Researcher: The target is the YlqD protein from Jeotgalibacillus: MQVTQKVVVKEIMTNSSKKRLKDSLTQKSERAQKEIEQLIFQQKKLEKQFEQSSDAVKNRINQEINKRKQLMAQTEAQQKTIDEMPMGTEYTLRETDMLVELDQGSIWHPDQKPVIVLEDGMVKEIRQGW

The starting nanobody, numbered sequentially, is: QVQLQESGGGLVQAGGSLRLTCALSERTSGINAVGWFRQPPGKEREFVASLVLDLGLEHYTDSVKGRFTISRDNAENTLYLQMNSLKTEDTAVYYCAAQRRRGRFKPENYDYWGQGTQVTVSS

A model of the two together, with the target as the first chain:
């Protein structure tokens, strides 16, 4: 009888994976910056249309701008953290499924997930969950 | 304001496994990393493992790499240390700790500490 079991896929931090993580954060920050520019334009457009009459609209737009500014500050701090982490640092990429063959009398620990550790695409290590 | 309470320590034979648990308060806002330290008999407290919370980055001291796994259950706000292939050299009081500001994995850079749990590995 075949069943599925969750497997944790981890990656080891190398110069290459560190760069991929940082590039992803840069793209996130650049998107947030572009969205701030769009929100500022929208704010100026609404101010002309409403003759400064709606504080609720101004506050909502300012809240959205501040969320993106906070996200950009967060990504900057995250990039510094990645720069300071030693090589060999691990992080979870995803969870996936594996097939497990079970027969009567099999010992099975469904809550103890195996781990696959990748280094630049190579399976470096397979860890049993128990 | 973060409160930490360890459990799961005990006596285990070399080659065995043990899982340490650290209950954290629900207030992890403003915490950069959580981790485990240990104090072997007659020695200073030393770093074992850390988990940087927002990025999920796991770092281990060399002597435990591949044998110990740090993890967190967000639903239960619990930190774990799974210790496999235990050696007599792993005998120590194990501490759960939390770090507010980004810094090196040294005791002076951790702001909140649990009470410690004894792990004894017999040959």
């Amino acid at each position: 009888m075949q069943v599925t079991q969750k497997v944790v896929v981890k990656e080891i931090m190398t110069n290459s994976s560190k760069k991929r993580l940082k590039d992803s954060l840069t793209q996130k920050s650049e998107r947030a910056q572009k969205e701030i520019e769009q929100l500022i334009f929208q704010q100026k457009k609404l101010e002309k249309q409403f003759e400064q009459s709606s504080d609720a609209v101004k506050n909502r737009i300012n809240q959205e701008i501040n969320k993106r500014k906070q996200l950009m500050a967060q990504t900057e701090a995250q990039q510094k953290t990645i720069d300071e982490m030693p090589m060999g640092t691990e992080y979870t990429l995803r969870e996936t499924d594996m097939l497990v063959e079970l027969d009567q009398g099999s010992i099975w620990h469904p809550d103890q997930k195996p781990v696959i550790v990748l280094e630049d695409g190579m399976v470096k290590e397979i860890r049993q969950g128990w | 304001q973060v409160q930490l309470q360890e459990s799961g320590g005990g006596l285990v034979q070399a080659g065995g496994s043990l899982r340490l648990t650290c209950a954290l308060s629900e207030r992890t806002s403003g915490i950069n990393a959580v981790g485990w330290f240990r104090q072997p008999p007659g020695k200073e407290r030393e770093f074992v493992a850390s988990l940087v919370l927002d990025l999920g980055l796991e770092h281990y001291t060399d002597s435990v790499k591949g044998r110990f796994t740090i993890s967190r259950d967000n639903a239960e706000n619990t930190l774990y240390l799974q210790m496999n292939s235990l050696k007599t050299e792993d005998t120590a009081v194990y501490y759960c700790a939390a770090q507010r500001r980004r810094g090196r994995f040294k005791p002076e850079n951790y702001d909140y500490w649990g009470q410690g749990t004894q792990v004894t590995v017999s040959s």

Modeller: All structures and binding effects here are a model's predictions, not measurements.

Researcher: Would swapping the starting nanobody for Leu55Met/Leu57Phe, both in CDR2, improve our hit?

Modeller: Yes, a predicted improvement, and it becomes the current lead. Phe57 keeps leucine's contacts with target Met13, Met85, Thr89 and Tyr91, and also reaches Leu21, Thr81 and Ile82. The ring plausibly fills this largely hydrophobic pocket better, though the credit can't be separated from Met55, which keeps target Gln78 and Ile82 but loses Thr81. Binder Arg102 also gains hydrogen bonds to target Thr81 and the Ala77 backbone.

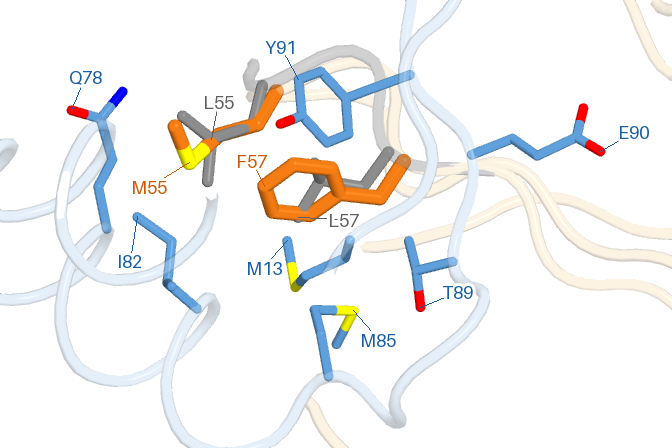
Leu55Met/Leu57Phe near target Met13, Gln78, Ile82 and Tyr91, with old side chains gray, new ones orange and target residues blue. These views use one predicted model apiece and draw its polar contacts as dashes; the text goes by what most predictions agree on, which may be fewer bonds.

Researcher: What's the binding verdict on Asp54Asn/Phe57Met?

Modeller: Unfavorable: much weaker predicted binding, with no reliable placement on the target. Asp54, in CDR2, hydrogen-bonds to target Gln78. Asparagine could in principle do likewise, but lacks the charge, while flexible methionine may fill the pocket less well than a ring.

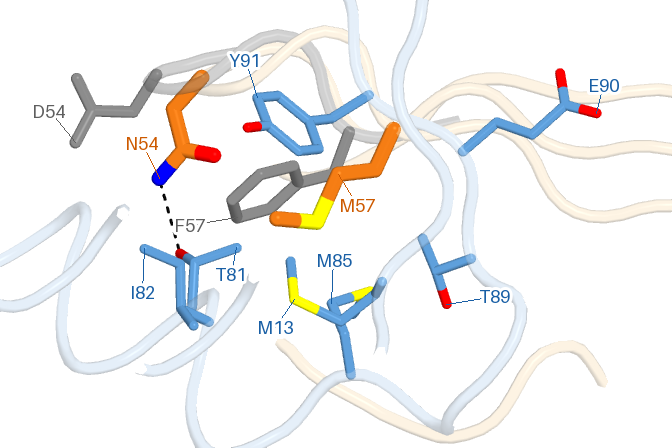
Asp54Asn/Phe57Met with target Met13, Ile82, Met85 and Tyr91.

Researcher: Does Phe57His/Glu58Tyr strengthen or weaken the complex?

Modeller: It weakens the modelled complex greatly, leaving the pose uncertain. Histidine is smaller and more polar than the ring it replaces. Glu58 forms a salt bridge with target Lys10 and a backbone hydrogen bond with Glu90, and tyrosine cannot supply that bridge.

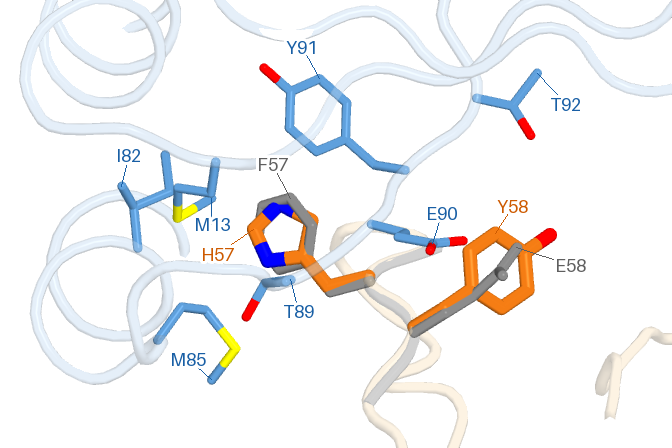
Phe57His/Glu58Tyr overlaid on the earlier pose, with target Met13, Glu90 and Tyr91.

Researcher: Would Gly56Leu/Phe57Tyr improve on the current lead?

Modeller: No, a large predicted setback, without a dependable pose. Gly56 only grazes target Glu90 and Tyr91, but leucine might crowd that strand or strain CDR2. Tyrosine might also bury a hydroxyl among hydrophobic side chains.

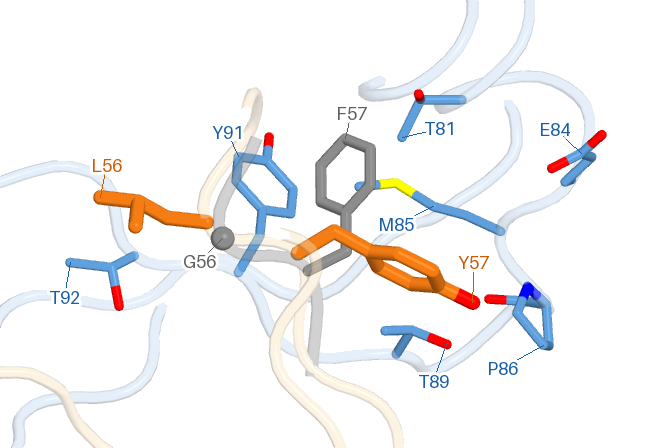
Gly56Leu/Phe57Tyr with target Thr81, Met85, Thr89 and Tyr91.

Researcher: What's the verdict on Asn32Phe/Lys106Asp?

Modeller: Favorable: stronger predicted binding, so both mutations join the current lead. In CDR1, Asn32 makes no lasting contact, whereas Phe32 rests against Thr81 on the target's helix. That added packing may help, even though binder Arg102 loses its hydrogen bonds to Ala77 and Thr81. Position 106, in CDR3, has no steady contact either way, but its charge reversal could contribute indirectly.

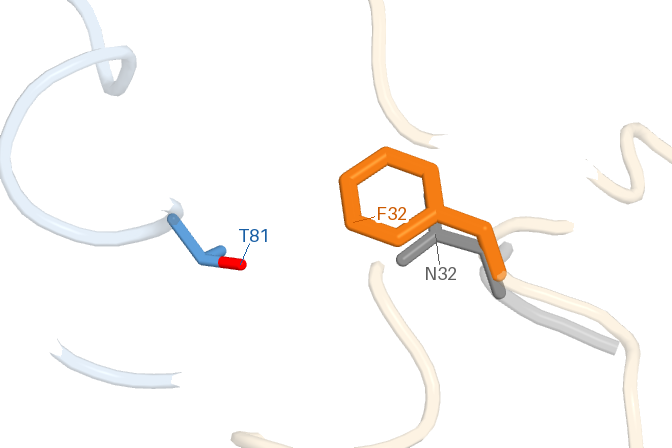
Asn32Phe beside target Thr81.

Researcher: Does Met55Tyr/Phe57Lys strengthen or weaken the complex?

Modeller: The prediction is much weaker, and the nanobody has no clear placement. Lysine would put a charge into Phe57's hydrophobic pocket, which is usually costly. Tyrosine may also fit poorly where Met55 lies against target Gln78 and Ile82.

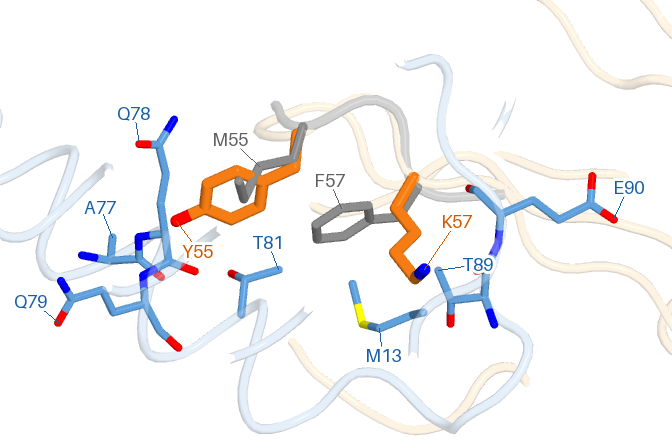
Met55Tyr/Phe57Lys overlaid on the earlier pose, with target Met13, Gln78 and Thr81.

Researcher: Would Met55His/Phe57Lys make a better hit?

Modeller: No, another large predicted setback with an unresolved pose. Replacing Met55 with a smaller ring brings no rescue. The shared Lys57 is the natural suspect, although both mutants also give up methionine's packing against the helix.

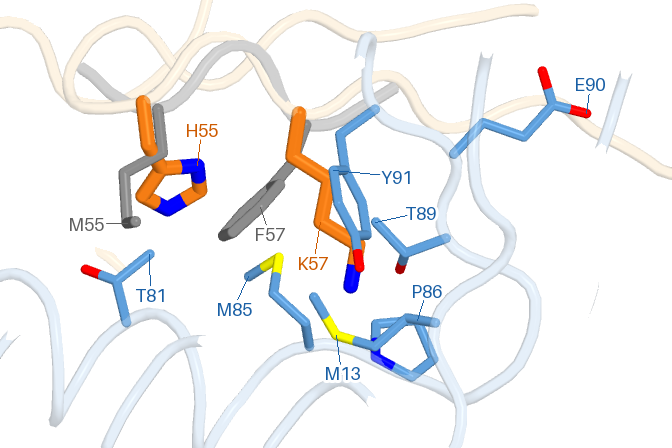
Met55His/Phe57Lys overlaid on the earlier pose, with target Met13, Met85 and Tyr91.

Researcher: What's the verdict on Asp54Tyr/Phe105Met?

Modeller: Unfavorable: binding is predicted to fall sharply. Tyr54 still touches target Gln78 but hydrogen-bonds to Thr81 instead. In CDR3, Met105 loses phenylalanine's contact with target Met85, and binder Arg102 stops packing against Glu84. The new hydrogen bond apparently cannot offset these losses.

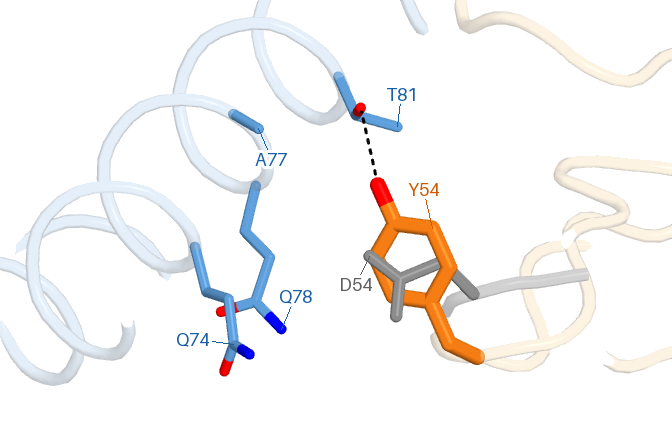
Asp54Tyr with target Gln74, Ala77, Gln78 and Thr81.

Researcher: Does Phe57Met/Arg102Gly strengthen or weaken the complex?

Modeller: It greatly weakens the predicted complex, and no convincing pose emerges. Arg102 lies along target Lys80, Thr81 and Glu84, forming a salt bridge with Glu84. Glycine removes the repulsion from Lys80, but also the bridge and packing, while the pocket loses its ring.

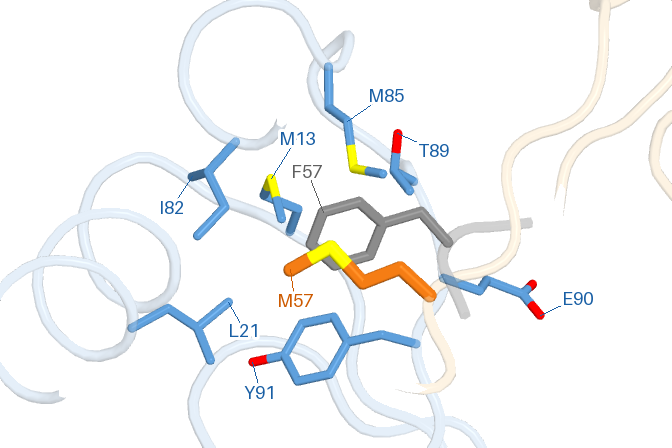
Phe57Met with target Met13, Leu21, Ile82 and Tyr91.

Researcher: Would swapping the current lead for His59Val/Gln99Arg improve our hit?

Modeller: Yes, a predicted improvement, and both mutations carry forward. In CDR2, Val59 keeps histidine's contact with target Pro86 and adds Thr89. A compact, nonpolar side chain may sit better where that loop meets the strand. Neither Gln99 nor Arg99, in CDR3, steadily touches the target, so the contacts don't reveal that mutation's share.

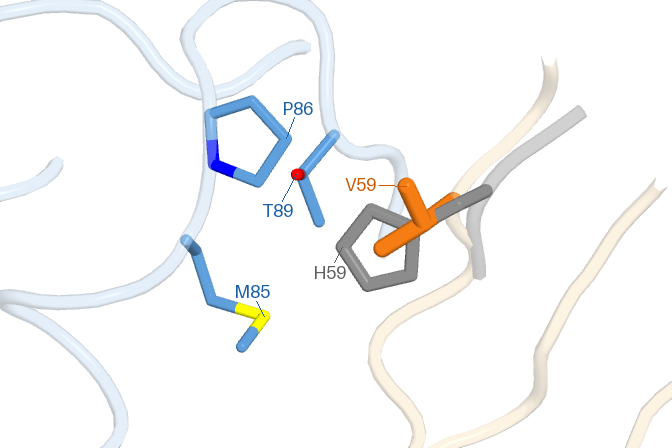
His59Val with target Met85, Pro86 and Thr89.

Researcher: What's the verdict on Gly56Phe/Arg102Gly?

Modeller: Unfavorable: far weaker predicted binding, with the placement in doubt. The salt bridge to target Glu84 is removed again, and a bulky side chain replaces glycine beside target Glu90 and Tyr91. Either could be responsible.

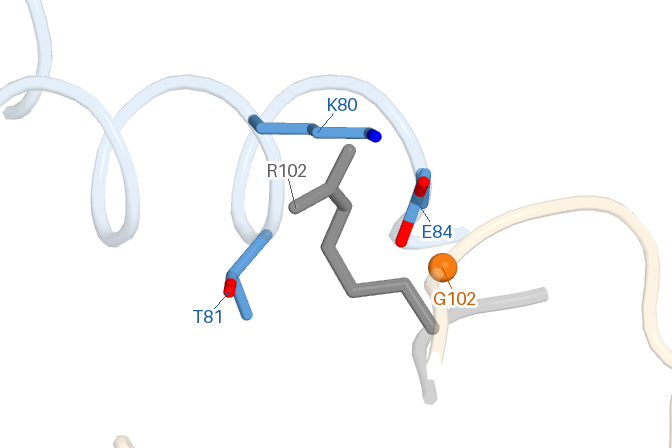
Arg102Gly with target Lys80, Thr81 and Glu84.

Researcher: Does Met55Phe/Phe57Trp strengthen or weaken the complex?

Modeller: It weakens it considerably in the prediction. Trp57 stays in the pocket but trades target Leu21 for Gln78, while Phe55 trades Ile82 for Thr81. Binder Phe105 gains target Pro86, but Asp54 loses Gln78 entirely. The larger rings seem to shift how CDR2 sits.

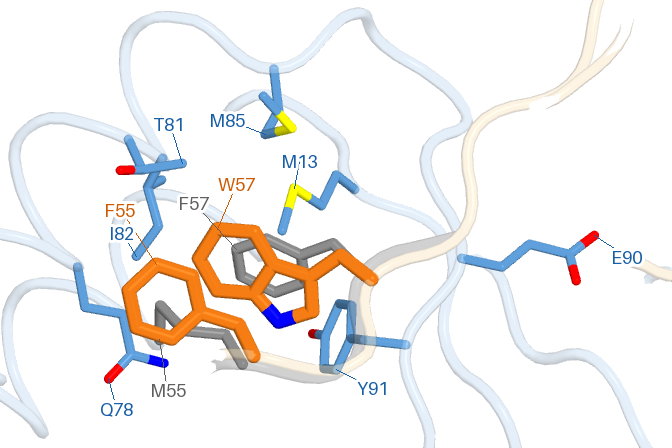
Met55Phe/Phe57Trp with target Met13, Gln78, Ile82 and Tyr91.

Researcher: Would Asp54Ser/Phe57Trp improve our hit?

Modeller: No, a large predicted setback. Ser54 has no lasting hold on target Gln78, Trp57 again misses Leu21, and binder Met55 loses Ile82. Tryptophan may be too wide to seat as phenylalanine does, though both its mutants also lose the Gln78 hydrogen bond.

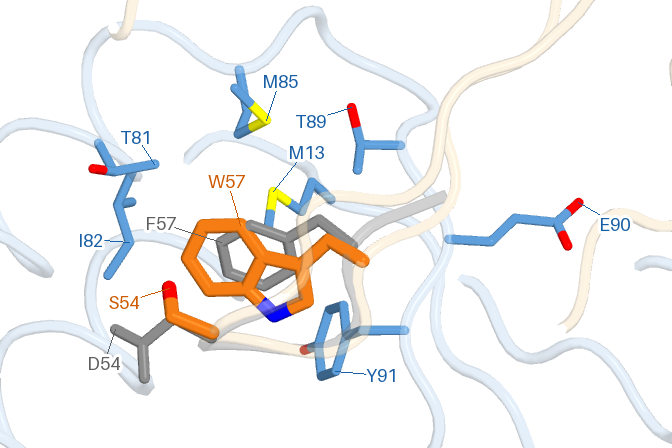
Asp54Ser/Phe57Trp with target Met13, Ile82, Met85 and Tyr91.

Researcher: What's the verdict on Asp54Lys/Glu58Ala?

Modeller: Unfavorable: much weaker predicted binding and no trustworthy pose. Lys54 reverses the charge beside target Gln78 and cannot accept a hydrogen bond with its side chain. Ala58 would relieve repulsion from target Glu90, but forfeits the salt bridge to Lys10.

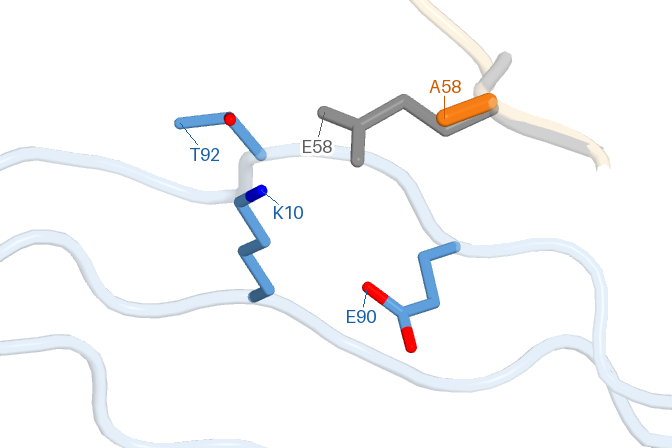
Glu58Ala overlaid on the earlier pose, with target Lys10, Glu90 and Thr92.

Researcher: Does Phe32Tyr/Asp54Glu strengthen or weaken the complex?

Modeller: Neither: predicted binding is about the same, so the current lead stays. Tyr32 still rests on target Thr81, Glu54 keeps the packing and hydrogen bond with Gln78, and binder Met55 gains Thr81. Preserving the ring and the carboxylate seems to preserve their roles.

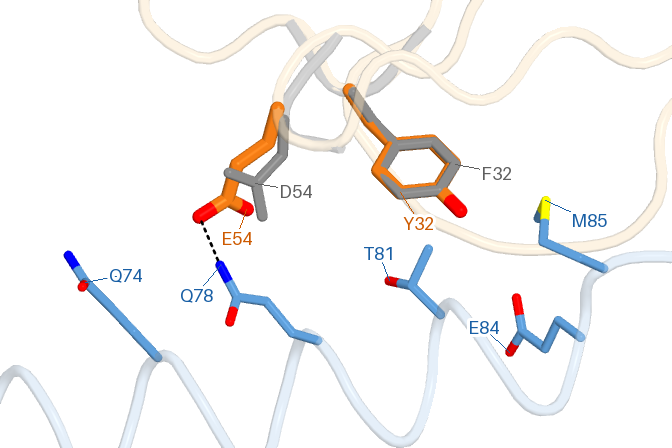
Phe32Tyr/Asp54Glu with target Gln78, Thr81 and Met85.

Researcher: Would Asp54Arg/Phe105Ala improve on the current lead?

Modeller: No, a predicted setback. Arg54 loses the contact with target Gln78, and Ala105 no longer reaches Met85. Neither finds another partner, and both losses may contribute.

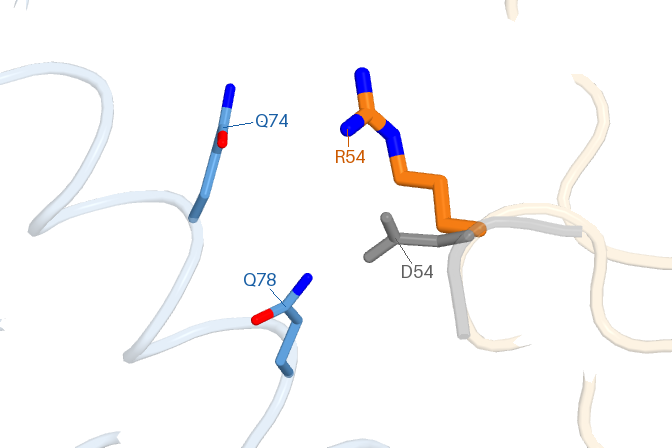
Asp54Arg with target Gln74 and Gln78.

Researcher: Which design is best overall?

Modeller: The one carrying Asn32Phe/Leu55Met/Leu57Phe/His59Val/Gln99Arg/Lys106Asp. It is predicted to bind far better than the start, with a confidently modelled interface. Its sequence is: QVQLQESGGGLVQAGGSLRLTCALSERTSGIFAVGWFRQPPGKEREFVASLVLDMGFEVYTDSVKGRFTISRDNAENTLYLQMNSLKTEDTAVYYCAARRRRGRFDPENYDYWGQGTQVTVSS

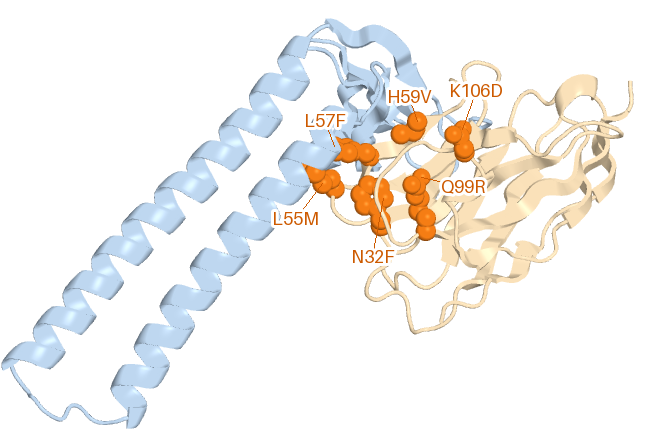
The final complex, with the target pale blue, the binder pale orange and side chains that differ from the start as orange spheres.

Researcher: What does this target want from a binder?

Modeller: The predictions favor a CDR2 built around Phe57, filling the pocket lined by target Met13, Leu21, Thr81, Ile82, Met85, Thr89 and Tyr91. Around it they favor nonpolar packing: binder Met55 on Gln78 and Ile82, Val59 on Pro86 and Thr89, Val52 and Phe105 on Met85, and phenylalanine or tyrosine at 32 on Thr81.

For polar contacts, they favor aspartate or glutamate at binder position 54 for target Gln78, Glu58 for Lys10 and the Glu90 backbone, and Arg102 for Glu84. Every mutation comes paired with another, so individual preferences remain inferences. With that caveat, the predictions argue against polar, charged, flexible or oversized replacements for Phe57, rings at 55, bulk at Gly56, and giving up the acid at 54, the ring at 105 or either salt bridge.